# Nanobody design against small ribosomal subunit protein bS6

The target was small ribosomal subunit protein bS6 from the Microgenomates group.

Target sequence: MIILQLQKMSYNLTLVLKSTLNTEDRKKISQKVKSNFDKAKITQSDWGQKALAYPIKREASGVFINMDIETEERLKSDFEKTLNSDSNILRHLLIRTN

Starting nanobody, numbered sequentially along the chain: QVQLVESGGGLVQAGGSLRLSCAVSGRTSNIDLIGWFRQAPGKEREFVATIVEILGINLYADSVKGRFTISRDTAKNMVFLQMNSLKIEDTALYYCAVGRGRDGGSLSWKTRPDYWGQGTQVTVSS

The two are predicted to dock like this:
């Protein structure tokens, strides 16, 4: 019974934010990103500030946030566009892990 | 076109180690992700590990964290997967894979890699 009902998808999302953001702005961004998911289990890990292999948008470092996302719903088709529109997100990496 | 040739698979006892290799050739410009996927019989292919050179990080599936290590020899155009503390559930066909970024602001590997090889079999016995 349960096996027939579970169509779960797992993703890993890495966000690289501007290092000049304060803690509250970082939290707002992570919450905005999470709001794109209605029924998902999201485990966030804060990886802190790290140097970049090369500058992105003139930033030599970024703040890394990692999220493991389990969801039964397909990602919205505009999800990555939404991330790209936020100037505080230097880069994102989205990988399906299952 | 990119060509990927995996090697180093084999039969190993649980708790043992193997090192997989992937030779990468062909048109390698704009490759943002290079790494490993695996597929067990009757299961869908799943992500194992990737090098994300643009971000200076490596990522691992939860099931292999702490046991597997991905690395690269850029001079030889080789990618490696060191697999330690192998478990029976690690038995699978292992594929080297590459992915390209979708645009300047994002990297995505949501479905299949853009290129992957024929794979190398890893079998872990009890």
């Amino acid at each position: 019974m349960i096996i027939l009902q579970l169509q779960k998808m797992s993703y890993n999302l890495t966000l690289v934010l501007k290092s000049t953001l304060n803690t509250e702005d970082r939290k707002k961004i992570s919450q905005k990103v999470k709001s794109n998911f209605d029924k998902a289990k999201i485990t966030q890990s804060d990886w802190g500030q790290k140097a970049l292999a090369y500058p992105i948008k003139r930033e030599a470092s970024g703040v890394f946030i990692n999220m493991d996302i389990e969801t039964e719903e397909r990602l919205k088709s505009d999800f990555e566009k939404t991330l790209n529109s936020d100037s505080n997100i230097l880069r994102h990496l989205l990988i399906r892990t299952n | 076109q990119v060509q990927l040739v995996e090697s180093g698979g084999g039969l190993v006892q649980a708790g043992g180690s193997l090192r997989l290799s992937c030779a990468v050739s062909g048109r390698t410009s704009n490759i943002d992700l290079i790494g490993w996927f695996r597929q067990a019989p009757g299961k869908e292919r799943e992500f194992v590990a990737t090098i994300v050179e643009i971000l200076g990080i490596n990522l691992y599936a939860d099931s292999v964290k702490g046991r597997f290590t991905i690395s690269r020899d850029t001079a030889k155009n080789m990618v490696f997967l060191q697999m330690n503390s192998l478990k029976i559930e690690d038995t699978a066909l292992y594929y080297c894979a590459v992915g390209r970024g979708r645009d300047g602001g994002s990297l995505s590997w949501k479905t299949r890699p853009d290129y992957w090889g024929q794979g190398t079999q890893v079998t872990v016995s009890s």

All structures and effects on binding described here were computed rather than measured, and they may be mistaken.

1. The first mutant combined S106->I and K110->R in the binder's CDR3. S106 had rested against target H92, while K110 had formed a salt bridge with target E80 and touched target L94. The calculation strongly disfavored the pair, so the starting design remained the template. The mutant could not be placed reliably on the target, which left no contacts to explain the result or to divide the blame between the changes.

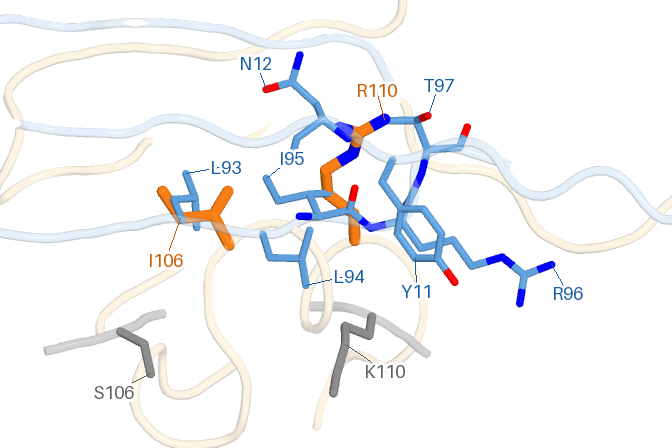
S106->I and K110->R, laid onto the template's pose near target L93, L94 and R96, with old side chains gray, new ones orange and target residues blue. Throughout, dashed lines are the polar contacts of just the one model drawn; the description keeps to bonds found in a majority of the models.

2. L59->I altered a CDR2 leucine that had lain against target W47 and L93. The calculation was indifferent, and the change was not kept. Isoleucine touched target N12 and I95 instead, and binder W109 lost its backbone hydrogen bond to target R96. Moving the branch in the side chain apparently traded one patch of the target's strands for a comparable one.

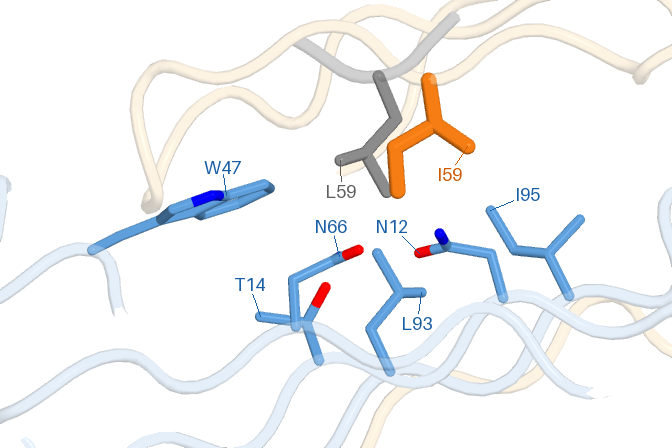
L59->I, with target N12, W47, L93 and I95.

3. V52->Y put an aromatic ring in CDR2 where valine had contacted target L93. This mutant was neither favored nor disfavored, and the template stood. Tyrosine still met target L93, but binder F47 lost contact with target T97, binder W109 its backbone bond to target R96, and binder K110 its salt bridge. The ring seemed to be tolerated without finding a new partner.

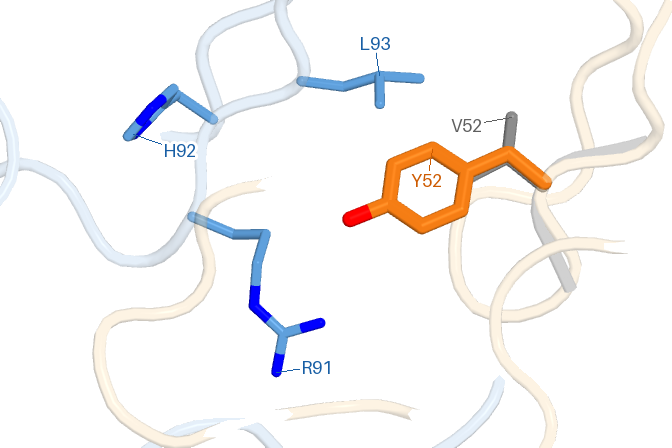
V52->Y, with target R91, H92 and L93.

4. G105->S and S106->Y were made together in CDR3. The glycine had shared a backbone hydrogen bond with target H92, and the serine had leaned on the same histidine. The calculation rated the mutant about level with the template, and it was set aside. Y106 stayed against target H92, whereas S105 only grazed target N84. Binder L107 lost its backbone bonds to target H92 and L94 and its contact with target L93, suggesting that this backbone pairing was either dispensable or compensated.

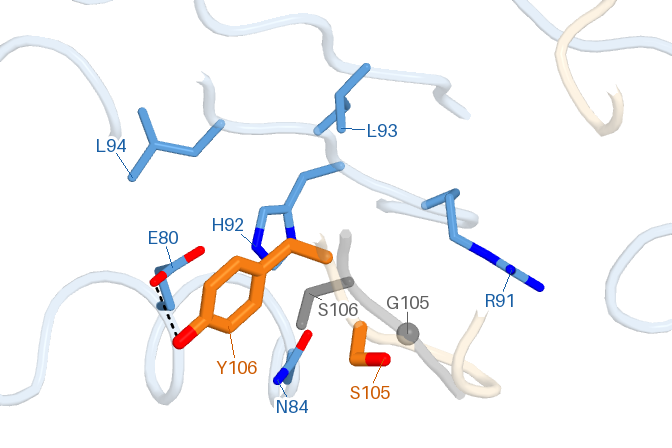
G105->S and S106->Y, with target E80, N84 and H92.

5. L59->N replaced the CDR2 leucine beside target W47 and L93 with a polar amide. No preference emerged from the calculation, so leucine stayed. Asparagine hydrogen-bonded to target N12 and touched target I95, while binder N30 reached target Y54. The new interactions may have made up for the lost hydrophobic contact.

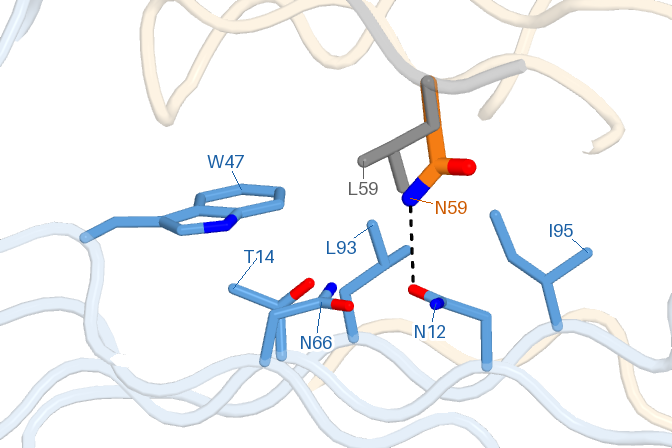
L59->N, with target N12, W47, L93 and I95.

6. S106->L changed only the CDR3 serine that had sat against target H92. It was strongly disfavored by the calculation and dropped. As with the first mutant, no dependable pose was found, and here the change at 106 was enough by itself. Bulk alone was an unlikely cause, since tyrosine had been tolerated in mutant 4. A branched, purely hydrocarbon side chain may have suited this polar neighborhood poorly.

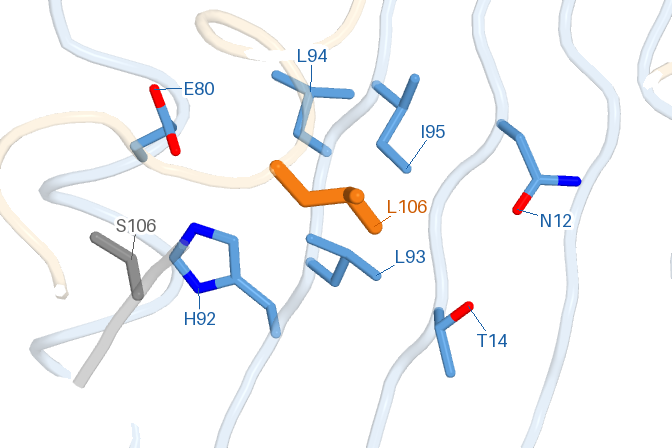
S106->L, laid onto the template's pose near target E80, H92 and L94.

7. G56->A and I57->L changed adjacent CDR2 residues. The glycine had only brushed target A53, and the isoleucine had rested on target F64. The pair came out about even with the template and was not retained. A56 lay at the edge of contact with target A51, and L57 met target T14 and W47. As at position 59, an aliphatic side chain seemed able to switch partners at little cost.

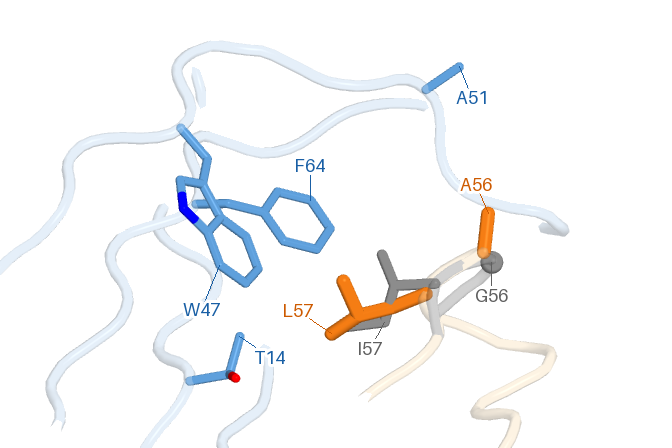
G56->A and I57->L, with target T14, W47, A51 and F64.

8. E53->V removed a CDR2 charge that had made only glancing contact with target A53. The calculation favored neither version, leaving the template as it was. Valine was equally peripheral, which probably explained the indifference. Elsewhere, binder D62 gained hydrogen bonds to target S10 and T97, while binder L107 lost contact with target L93 and binder W109 lost its backbone bond to target R96.

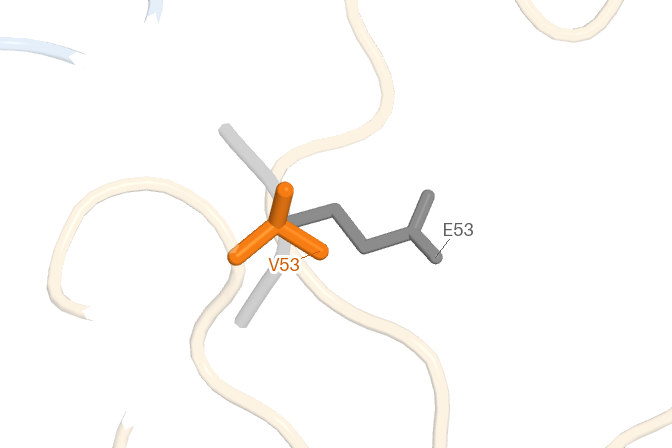
E53->V, with no target residue near enough to be drawn.

9. I57->P and L59->Y were paired in CDR2, where I57 had touched target F64 and L59 had touched target W47 and L93. The calculation disfavored this mutant, and it was discarded. Both new residues kept those partners, and tyrosine added target T14. However, binder L55 came away from target V16, and binder L107 lost its backbone bond to target L94. Proline's rigid backbone or tyrosine's bulk could have disturbed the fit, but neither was tested alone.

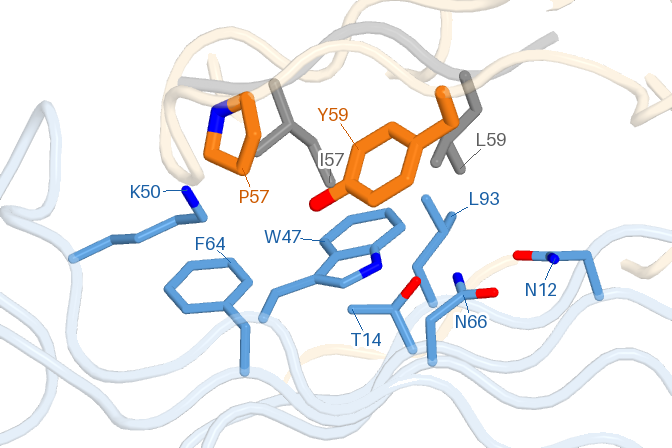
I57->P and L59->Y, with target T14, W47, F64 and L93.

10. I54->D put an acid in CDR2 where isoleucine had lain against target Y54. The change was favored by the calculation, and this mutant became the template. Aspartate formed a salt bridge with target R91, and pairing that charge was probably worth more than the hydrophobic contact it replaced. Other contacts also differed in the new model: binder F47 had a backbone hydrogen bond to target T97, and target E80 was engaged by binder S106 instead of binder K110.

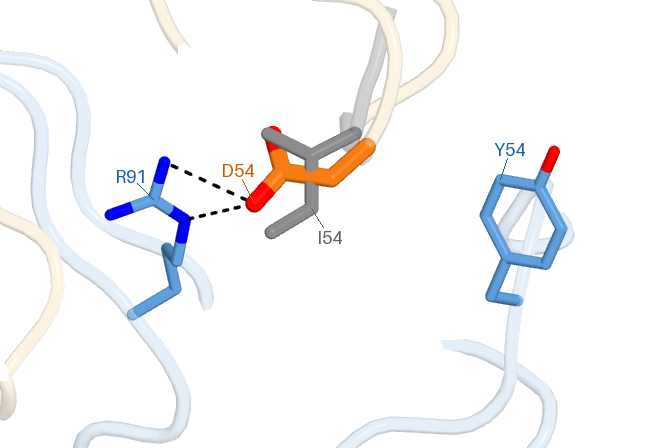
I54->D, with target Y54 and R91.

11. K110->Y replaced a CDR3 lysine that, in the new template, only skimmed target R96. The calculation disfavored it, so lysine was kept. Tyrosine settled against target Y11, L75, L94 and R96, and binder L59 regained target L93. Against that, binder F47 lost its backbone bond to target T97, and binder I57 and W109 lost target F64 and I95, respectively. The ring's local gains appeared to come at the expense of the wider interface.

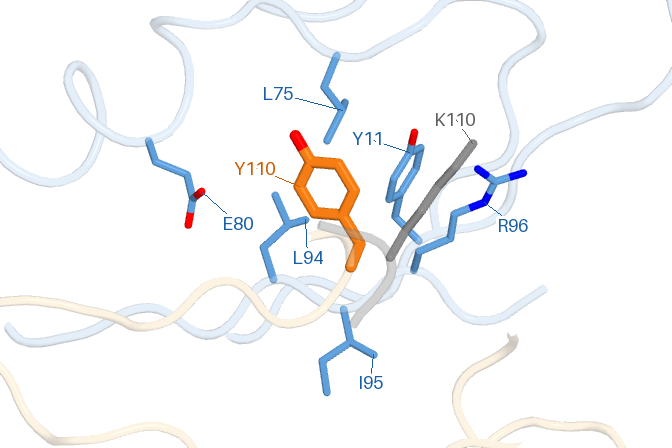
K110->Y, with target Y11, L75, L94 and R96.

12. L55->T shortened a CDR2 side chain that had nestled among target V16, F64 and R91. This mutant was disfavored by the calculation and was not adopted. Threonine reached only target F64, and binder G105 lost a backbone hydrogen bond to target R91. Binder D62 moved away from the like charge of target D68, without rescuing the result. Leucine's length and hydrophobicity were probably needed to span this patch.

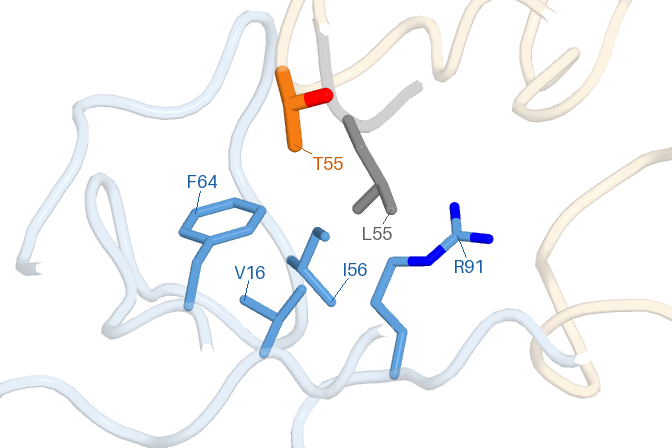
L55->T, with target V16, F64 and R91.

13. V52->N and L59->V changed CDR2 residues that had contacted target L93 and W47, respectively. The calculation saw little difference, and neither change was carried forward. N52 had no stable partner, while V59 met target N12 and I95. Binder I57 picked up target T14 and L93, and binder N30 reached target Y54, although binder F47 lost its backbone bond. Neighboring residues may have covered for the missing valine at 52.

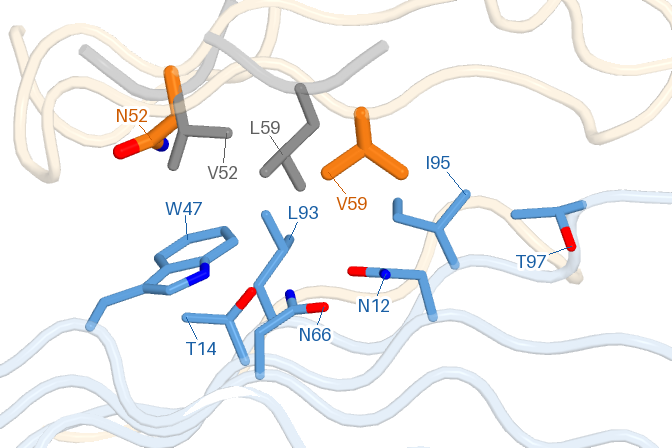
V52->N and L59->V, with target N12, W47, L93 and I95.

14. S106->K introduced a long, positive side chain where the CDR3 serine had hydrogen-bonded to target E80 and H92 and rested against that histidine. The calculation disfavored the change, and the template held. Lysine made neither bond, lying instead against target N84 and near the positive target K57, and binder L55 lost target F64. Charge repulsion plausibly added to the cost of the lost contacts.

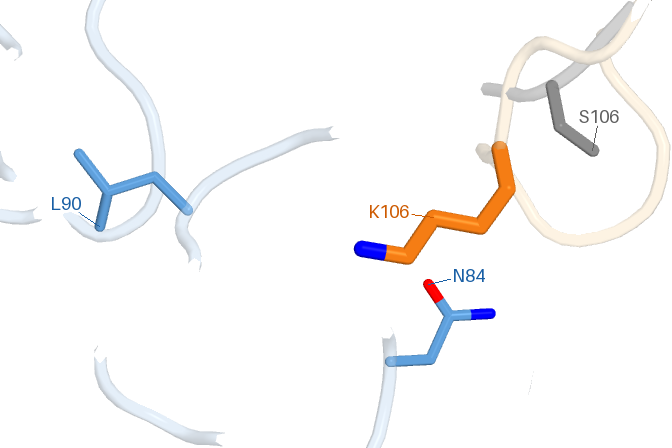
S106->K, with the template laid onto the new pose near target N84 and L90.

15. L55->D was combined with S106->K. The leucine had contacted target V16, F64 and R91, and the serine had bonded to target E80 and H92. The pair was strongly disfavored by the calculation and rejected. The binder shifted, with D55 forming a salt bridge to target K50 and K106 scarcely reaching target N84. Binder D32 gained a hydrogen bond to target Y54, but binder D54 lost its bridge to target R91 and binder I57 left target F64. Because the penalty exceeded that of S106->K alone, the aspartate probably did further harm despite its new salt bridge.

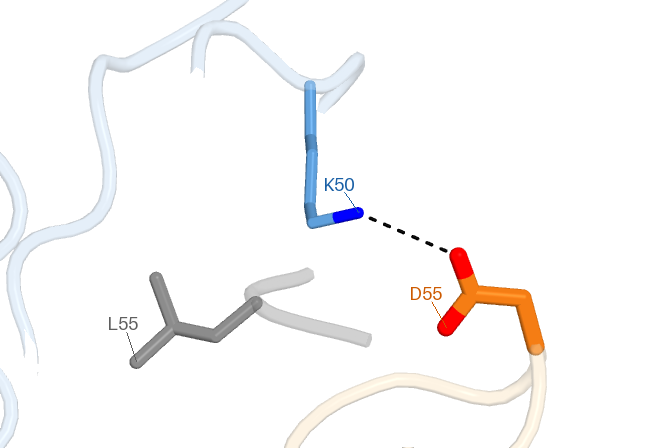
L55->D, with the template laid onto the new pose near target K50.

16. S106->T and K110->Q placed neutral polar residues in CDR3. The serine had bonded to target E80 and H92, while the lysine had been in faint contact with target R96. The result was a near tie, so the template was unchanged. Threonine kept the bond to target E80, glutamine stayed marginal, and binder W109 lost target I95. The retained hydroxyl may have sufficed at 106, and the charge at 110 seemed unnecessary in this setting.

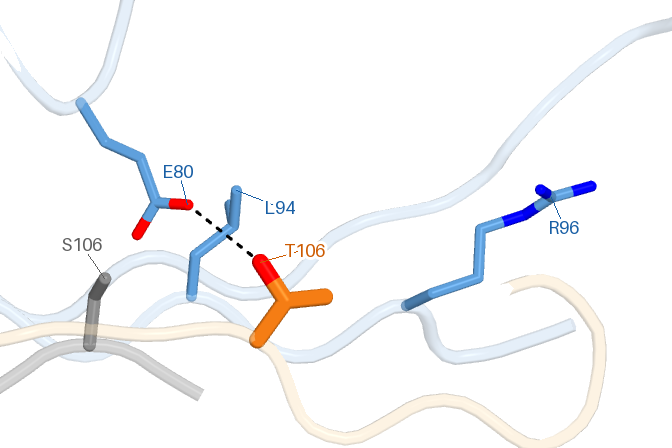
S106->T, with the template laid onto the new pose near target E80, L94 and R96.

17. L55->D was paired with G56->S in CDR2. The leucine had sat among target V16, F64 and R91, and the glycine had just reached target A53. The calculation disfavored the mutant, and it was not kept. Neither new residue held a lasting contact, and the pose moved. Binder L59 and L107 gained target N12 and R91, respectively, but the binder's D54 salt bridge and F47 backbone bond disappeared. Although G56->S could have contributed, the result fitted the idea that L55 anchored this loop.

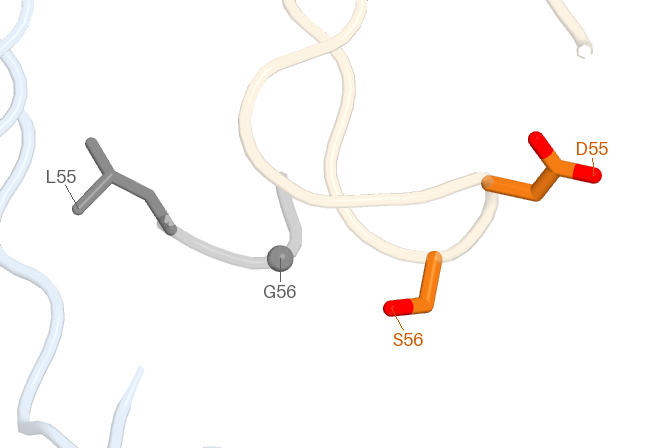
L55->D and G56->S, with the template laid onto the new pose and no target residue near enough to be drawn.

18. S106->Y and L107->F brought two aromatic rings into CDR3. The serine had bonded to target E80 and H92, and the leucine had lain on target L93. The calculation favored the pair, and both changes were kept. Y106 only grazed target E80, and F107 made light contact with target L94 and I95, while binder N30 gained contact with target Y54. These contacts did not readily explain the gain, and neither change could be credited separately.

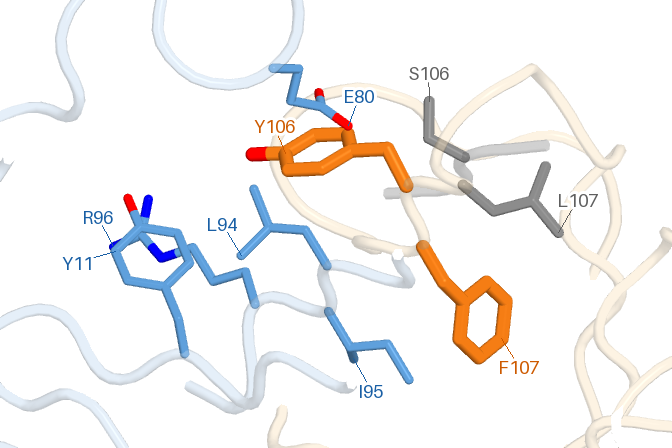
S106->Y and L107->F, with the template laid onto the new pose near target E80, L94 and I95.

The best design overall was mutant 18, which carried I54->D, S106->Y and L107->F. The calculation strongly favored it over the starting nanobody, although its interface was predicted with only moderate confidence.

Final sequence: QVQLVESGGGLVQAGGSLRLSCAVSGRTSNIDLIGWFRQAPGKEREFVATIVEDLGINLYADSVKGRFTISRDTAKNMVFLQMNSLKIEDTALYYCAVGRGRDGGYFSWKTRPDYWGQGTQVTVSS

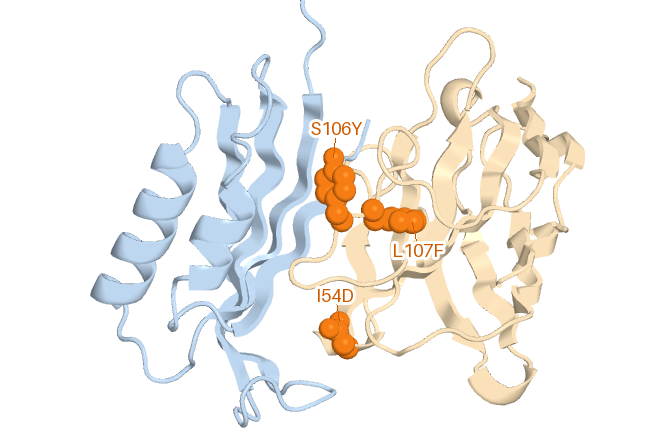
The whole final complex, with the target pale blue, the binder pale orange and side chains that differ from the start as orange spheres.

The predictions favored a binder that covered the hydrophobic face of the target's strands and paired the charge of target R91. The clearest preferences were in CDR2: aspartate at 54 for that salt bridge, and leucine at 55 against target V16, F64 and R91. Binder L33 covered target L93 and I95, binder F47 met target I95 and T97, and binder N30 touched target Y54, though none of these was varied. Binder V52, I57 and L59 lay on target L93, F64 and W47, respectively, and accepted several substitutes without predicted gain. The closeness of binder D62 to the like-charged target D68 was never tested directly.

In CDR3, the calculation accepted serine, threonine or tyrosine at 106, all bearing a hydroxyl, and preferred tyrosine together with phenylalanine at 107 for reasons the contacts left unclear. It disfavored small polar or acidic residues at binder 55, leucine or lysine at 106, tyrosine at 110, and the pairs S106->I with K110->R and I57->P with L59->Y. New contacts brought no predicted benefit when they came with the loss of the D54 salt bridge or a looser fit around binder L55.